Q: The target is a bacterial NAD-dependent epimerase/dehydratase domain-containing protein: MGYHRHYGLDTHIVRIFNTYGPRMRLNDGRALPNFVFQALSGKPITVYGDGTQTRSFCYVSDLIEGIYRLMLSDEHLPVNIGDPLELTILEFAQRVRAYFPQAEPIVFEPLPQDDPKRRCPDIRKAKRLLGWEPKVRLADGLQLTIDYFQTQHAAQTAKQSKPSGAAR

The starting nanobody, numbered sequentially rather than by an antibody scheme, is: QVQLQESGGGLVQAGGSLRLSCAASGSISNFYLMGWYRQAPGKQRELLASIFSSGRLNYADSVKDRFTISRDNAKNTVYLQINSLKPEDTAVYYCNSLRQISSDEFEFYWGQGTQVTVSS

Folding the sequences together gives this model.
């Protein structure tokens, strides 16, 4: 093992794709978190276009594990950390709506100009070099995410129903 | 060349508290993720807490009731409040950060670490 220069830094490069999970912002305009936000707010889930465009979403605990393994590795070139499961936007919307049996039907809106058709990570490098792949299935990740935000929503509603409205 | 600087470590008696600081070069709003790790002698580095630029917090189960991560954007600093300290918390505590370098690429770097020693 030589002491020939590592360029003086213990640095790593990660490529991060769409992420979801508890304690992530819901209303940042990303499809899956936005669907959860709409459903929790009692609003119809909106899908742009016919919903045939696709996305991939990685559960936050899988993201953190991938980052952790990369940071402890000797790999200093970029590594993709994301979930290669690719679903249509309509499929994501339907799966979120299924957790809310009283939800209104999905509403369709015109597709915005320049909406990307797809983005899906190739994780073969992460699997080979880090032994990493996402382990949280979408059904489980969605359940955990929705349970978290439903609990937060219920706690905030209980506070607002009390005379001490300053406690927010 | 220092982009992250930890401070606030030291010797403390069991049951005590410390506030660790991690000062970053540049605005911490430019970081995607900042985190705190520790490494005891002969052990692997352990993730303790992290904070996303969005404000999302993450805690290891072993410390979630005693440790609190926070940030102060005006001071470009991330803090780790460590309470109810035990001798097993003795370790070097490291800060790290994930800084955006392109639309989807992020680079992270370790700080130099600060020693925390908890006496019984």
């Amino acid at each position: 093992m030589g002491y020939h220069r590592h360029y003086g830094l213990d640095t790593h490069i990660v490529r991060i794709f769409n992420t979801y999970g508890p304690r992530m912002r819901l209303n940042d305009g990303r499809a899956l978190p936005n669907f959860v936000f709409q459903a929790l707010s009692g609003k119809p889930i909106t899908v742009y276009g016919d919903g045939t465009q696709t996305r991939s979403f990685c559960y936050v605990s899988d993201l953190i594990e991938g980052i952790y393994r990369l940071m402890l590795s000797d790999e200093h070139l970029p590594v993709n950390i994301g979930d290669p499961l690719e679903l249509t936007i309509l499929e994501f919307a339907q799966r979120v709506r299924a957790y809310f049996p009283q939800a209104e039907p999905i509403v369709f809106e015109p597709l915005p100009q320049d909406d990307p058709k797809r983005r899906c990570p190739d994780i073969r490098k992460a699997k080979r070099l880090l032994g990493w792949e996402p382990k949280v299935r979408l059904a489980d990740g969605l359940q955990l995410t929705i349970d978290y935000f439903q609990t937060q929503h219920a706690a905030q509603t209980a506070k607002q129903s009390k005379p001490s409205g300053a406690a927010r | 060349q220092v982009q992250l600087q930890e401070s606030g470590g030291g010797l403390v008696q069991a049951g005590g508290s410390l506030r660790l600081s991690c000062a970053a070069s540049g605005s911490i709003s430019n970081f995607y993720l900042m985190g705190w790790y520790r490494q005891a002698p002969g052990k692997q580095r352990e993730l303790l807490a992290s904070i996303f630029s969005s404000g999302r917090l993450n805690y290891a189960d072993s410390v979630k009731d005693r440790f609190t991560i926070s940030r102060d954007n005006a001071k470009n600093t991330v803090y780790l409040q460590i309470n109810s300290l035990k001798p097993e918390d003795t370790a070097v505590y490291y800060c790290n950060s994930l800084r955006q370098i392109s639309s989807d690429e992020f680079e992270f770097y370790w700080g130099q670490g600060t020693q925390v020693t908890v006496s019984s």

A: All structures and changes in binding here are computed predictions, unconfirmed by measurement.

Q: Would the nanobody's L33V variant bind better or worse than the parent sequence?

A: Far worse, by prediction. In CDR1, L33 rests against target I67, and with valine no reliable binding pose emerges. The shorter side chain may fail to reach that hydrophobic partner.

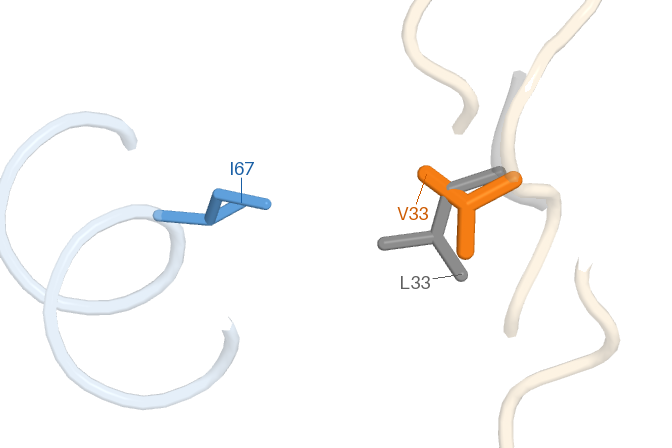
L33V is shown near target I67, with the old side chain gray, the new one orange and target residues blue. Dashes in these pictures mark polar contacts in a single prediction; the text follows the consensus of the predictions, so the two can differ.

Q: Is binding worse or better with S54E?

A: Predicted binding is worse. S54 in CDR2 lies against target R25. Glutamate could in principle pair with that arginine, but the variant has no dependable pose, so the longer side chain may fit poorly.

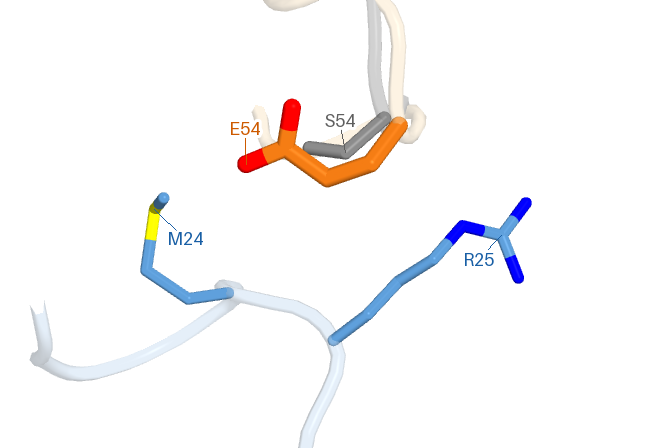
S54E is shown with target M24 and R25.

Q: Should F106M be avoided?

A: Yes, predicted binding drops sharply. F106 in CDR3 makes a backbone hydrogen bond with target V14 and leans on target I16. With methionine the pose is uncertain, suggesting that a flexible chain cannot replace the flat, rigid ring.

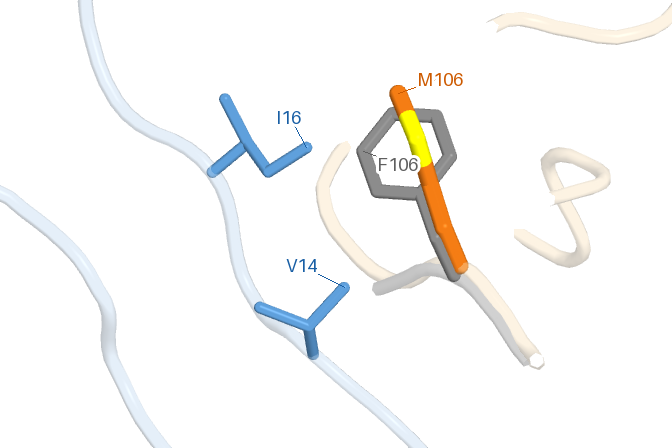
F106M is shown with target V14 and I16.

Q: Is the S54G variant a poorer binder than the parent sequence?

A: No, it is predicted to bind better, and S54G is carried forward. Serine's contact with target R25 disappears and glycine has no lasting partner, so contacts don't explain the gain. Glycine may relieve crowding or let CDR2 bend more easily.

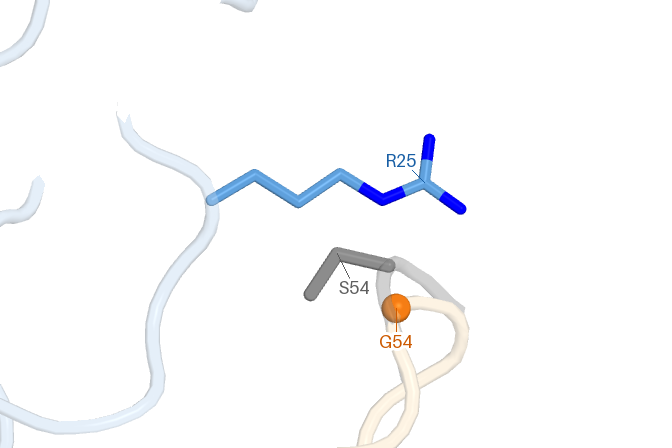
S54G is shown with target R25.

Q: After Y32S, does binding go down?

A: Yes, predicted binding falls a long way. Y32 in CDR1 covers target I16 and L63, while the serine variant finds no convincing pose. A small polar side chain probably leaves that hydrophobic patch uncovered.

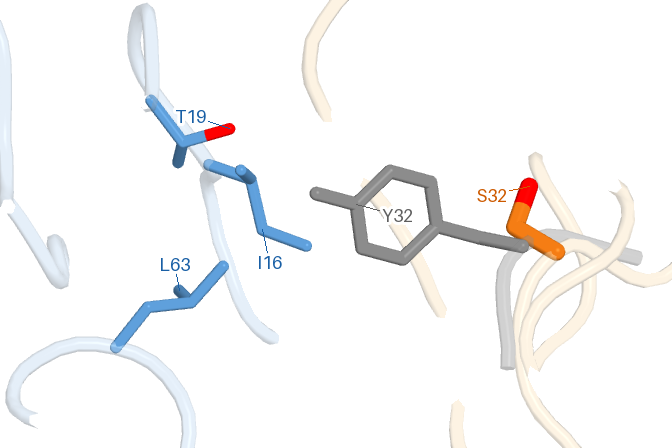
Y32S is shown with target I16, T19 and L63.

Q: How would L33I change the interaction?

A: It is expected to weaken it greatly. The nanobody sits differently, with residue 33 meeting target I64, E65 and Y68 instead of I67. Isoleucine and valine both branch next to the backbone, so leucine's shape seems to matter beyond its size or hydrophobicity.

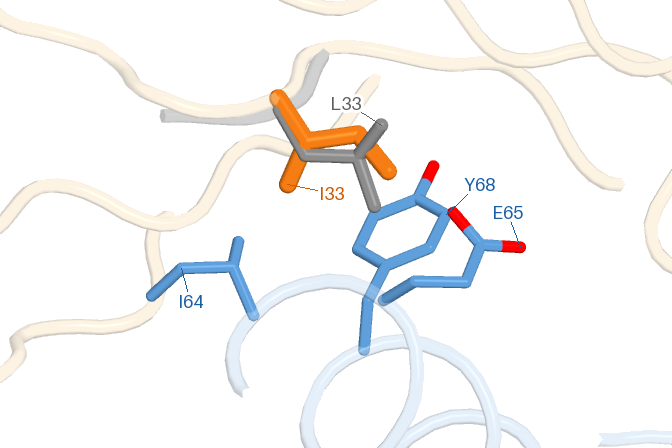
L33I is shown with target I64, E65 and Y68.

Q: Would E107D bind better or worse than the parent sequence?

A: Worse, as modelled. E107 in CDR3 rests on target T11, whereas aspartate only grazes target H4, H12 and I13. Binder F106 gains packing against target V14, but holding the negative charge closer to the backbone may suit this spot less well.

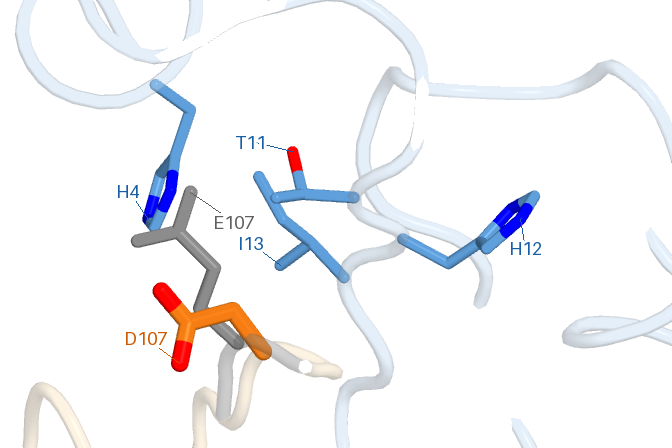
E107D is shown with target H4, T11, H12 and I13.

Q: Is binding worse or better with G54D?

A: The prediction is worse. Where glycine has no regular partner, aspartate just brushes target R25. Binder L33 loses target I67, and binder R56 loses both its hydrogen bond to target P22 and its contact with V60. The rounds at position 54 together suggest that compactness or flexibility matters more than a charge complementary to the nearby arginine.

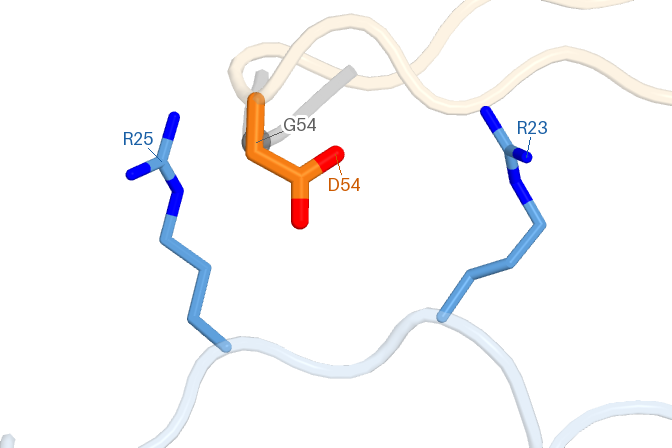
G54D is shown with target R23 and R25.

Q: Should N96R be avoided?

A: Yes, computed binding drops steeply. N96, at the base of CDR3, makes only glancing contact with target M71, and the arginine variant cannot be placed reliably. There may be no room for a long, charged side chain beside this hydrophobic surface.

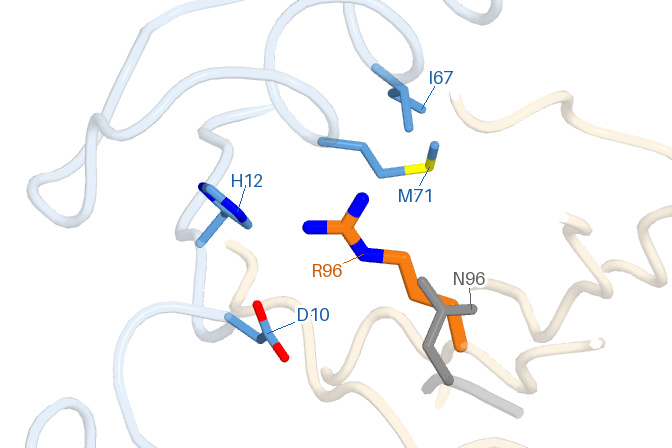
N96R is shown with target D10, H12, I67 and M71.

Q: Is the N58G variant a poorer binder?

A: No, it is predicted to be about equivalent, and the parent sequence keeps N58. This CDR2 position loses its contact with target I64, and binder L33 loses target I67, while binder D104 gains packing against target R15. The changes may offset each other, or the asparagine may contribute little.

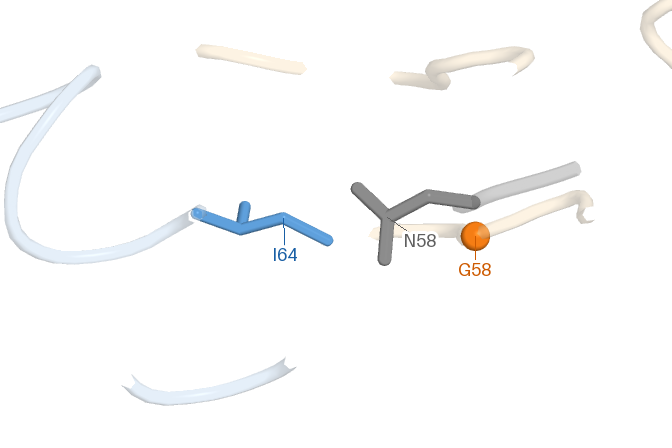
N58G is shown with target I64.

Q: Does binding go down after R56I?

A: Yes, by a large margin in the prediction. R56 in CDR2 hydrogen-bonds to the backbone of target P22 and lies along R23, M24 and V60. With isoleucine the pose changes, and the residue merely skims target S61 and V136. Arginine's reach and hydrogen-bonding tip probably help hold the loop in place.

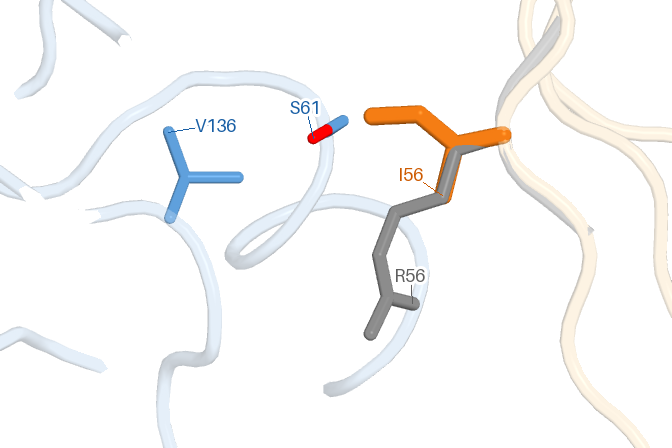
R56I is shown with target S61 and V136.

Q: How would E105L change the interaction?

A: It is predicted to strengthen it, and E105L joins S54G in the parent sequence. E105 in CDR3 touches target I13 and R15, forming a salt bridge with the latter. Leucine gives up the bridge, keeps both neighbours and reaches target P78, while binder D104 gains packing against target R15. Hydrophobic coverage appears to be worth more here than the charge pair.

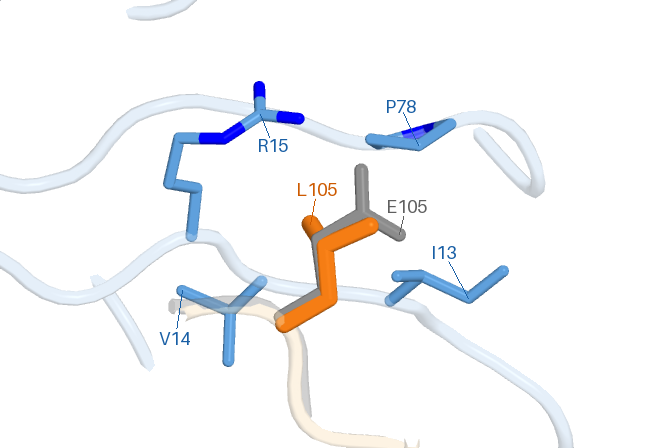
E105L is shown with target I13, V14, R15 and P78.

Q: Would E107R bind better or worse than this parent sequence?

A: Better, by prediction, so it is kept too. Glutamate rests on target T11 and I13, whereas arginine only brushes T11, H12 and I13. The gain may come through neighbouring binder F108, which adds a backbone hydrogen bond to target T11 and contact with L70. Given the aspartate result, a long side chain without negative charge may help this stretch settle.

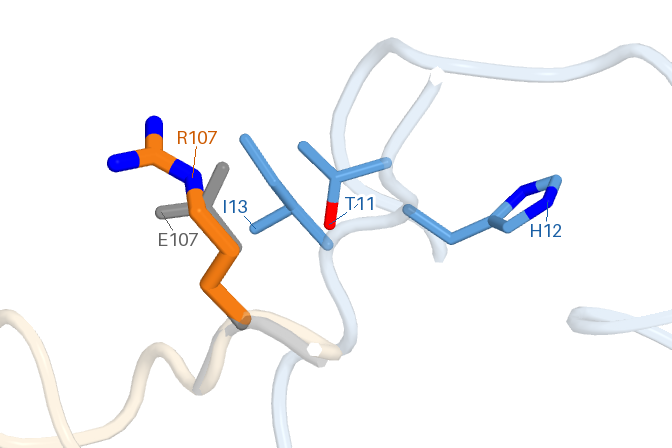
E107R is shown with target T11, H12 and I13.

Q: Is binding worse or better with D104W?

A: It is computed to be worse. D104 in CDR3 forms a salt bridge with target R15 and a backbone hydrogen bond with I16. Tryptophan keeps that hydrogen bond, still touches R15 and adds target F17 and R119. However, the bridge goes, and binder L105 loses target I13. The extra bulk apparently cannot repay those losses.

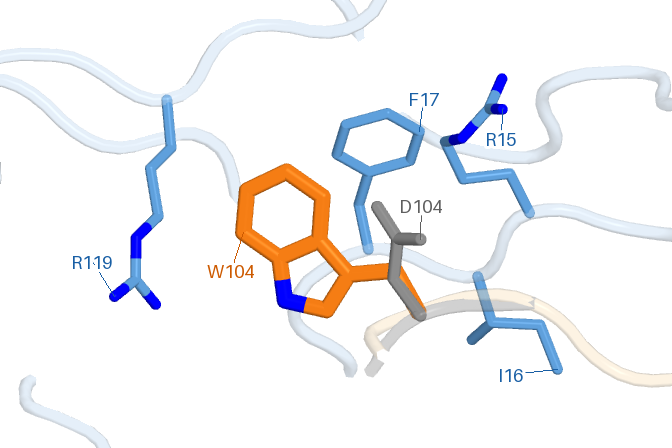
D104W is shown with target R15, I16, F17 and R119.

Q: Should F108L be avoided?

A: Yes, predicted binding drops. F108 in CDR3 nestles among target H12, I67, L70 and M71. Leucine keeps most of these contacts and the backbone pairing with H12, but loses I67 and the hydrogen bond to target T11. It probably underfills the space that the ring occupies.

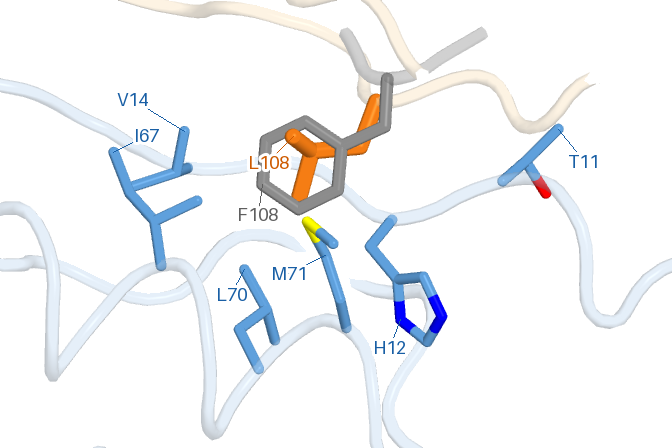
F108L is shown with target T11, H12, V14, I67, L70 and M71.

Q: Which design comes out best overall?

A: The one carrying S54G, E105L and E107R, which is predicted to bind far better than the start and has a confidently modelled interface: QVQLQESGGGLVQAGGSLRLSCAASGSISNFYLMGWYRQAPGKQRELLASIFSGGRLNYADSVKDRFTISRDNAKNTVYLQINSLKPEDTAVYYCNSLRQISSDLFRFYWGQGTQVTVSS

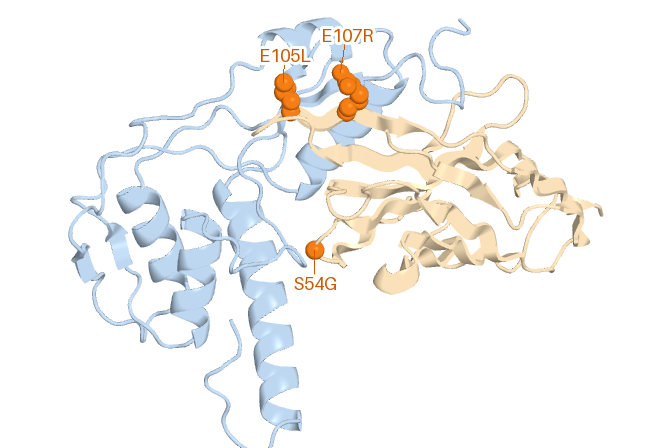
The whole complex shows the target in pale blue and the binder in pale orange, with orange spheres marking S54G, E105L and E107R.

Q: What does this target want from a binder?

A: The predictions favor a CDR3 that runs alongside a target strand, with binder residues 104, 106 and 108 pairing backbone to backbone with target I16, V14 and H12. Its preferred side chains are aspartate at 104 for target R15, hydrophobic leucine at 105, phenylalanine rings at 106 and 108, and arginine rather than an acid at 107.

They also favor covering the target's hydrophobic helix face, from V60 to L72. Binder Y32 and L33 do this along with F52 and framework residues such as Y37, L47 and W110, although no round tests those four. In CDR2, glycine suits 54 and arginine at 56 reaches the target backbone, while 58 tolerates losing its side chain.

The predictions argue against replacing the rings at binder positions 32, 106 and 108 with smaller groups, branching next to the backbone at 33 or 56, placing acids at 54, putting a long charged residue at 96, and trading the salt bridge at 104 for bulk.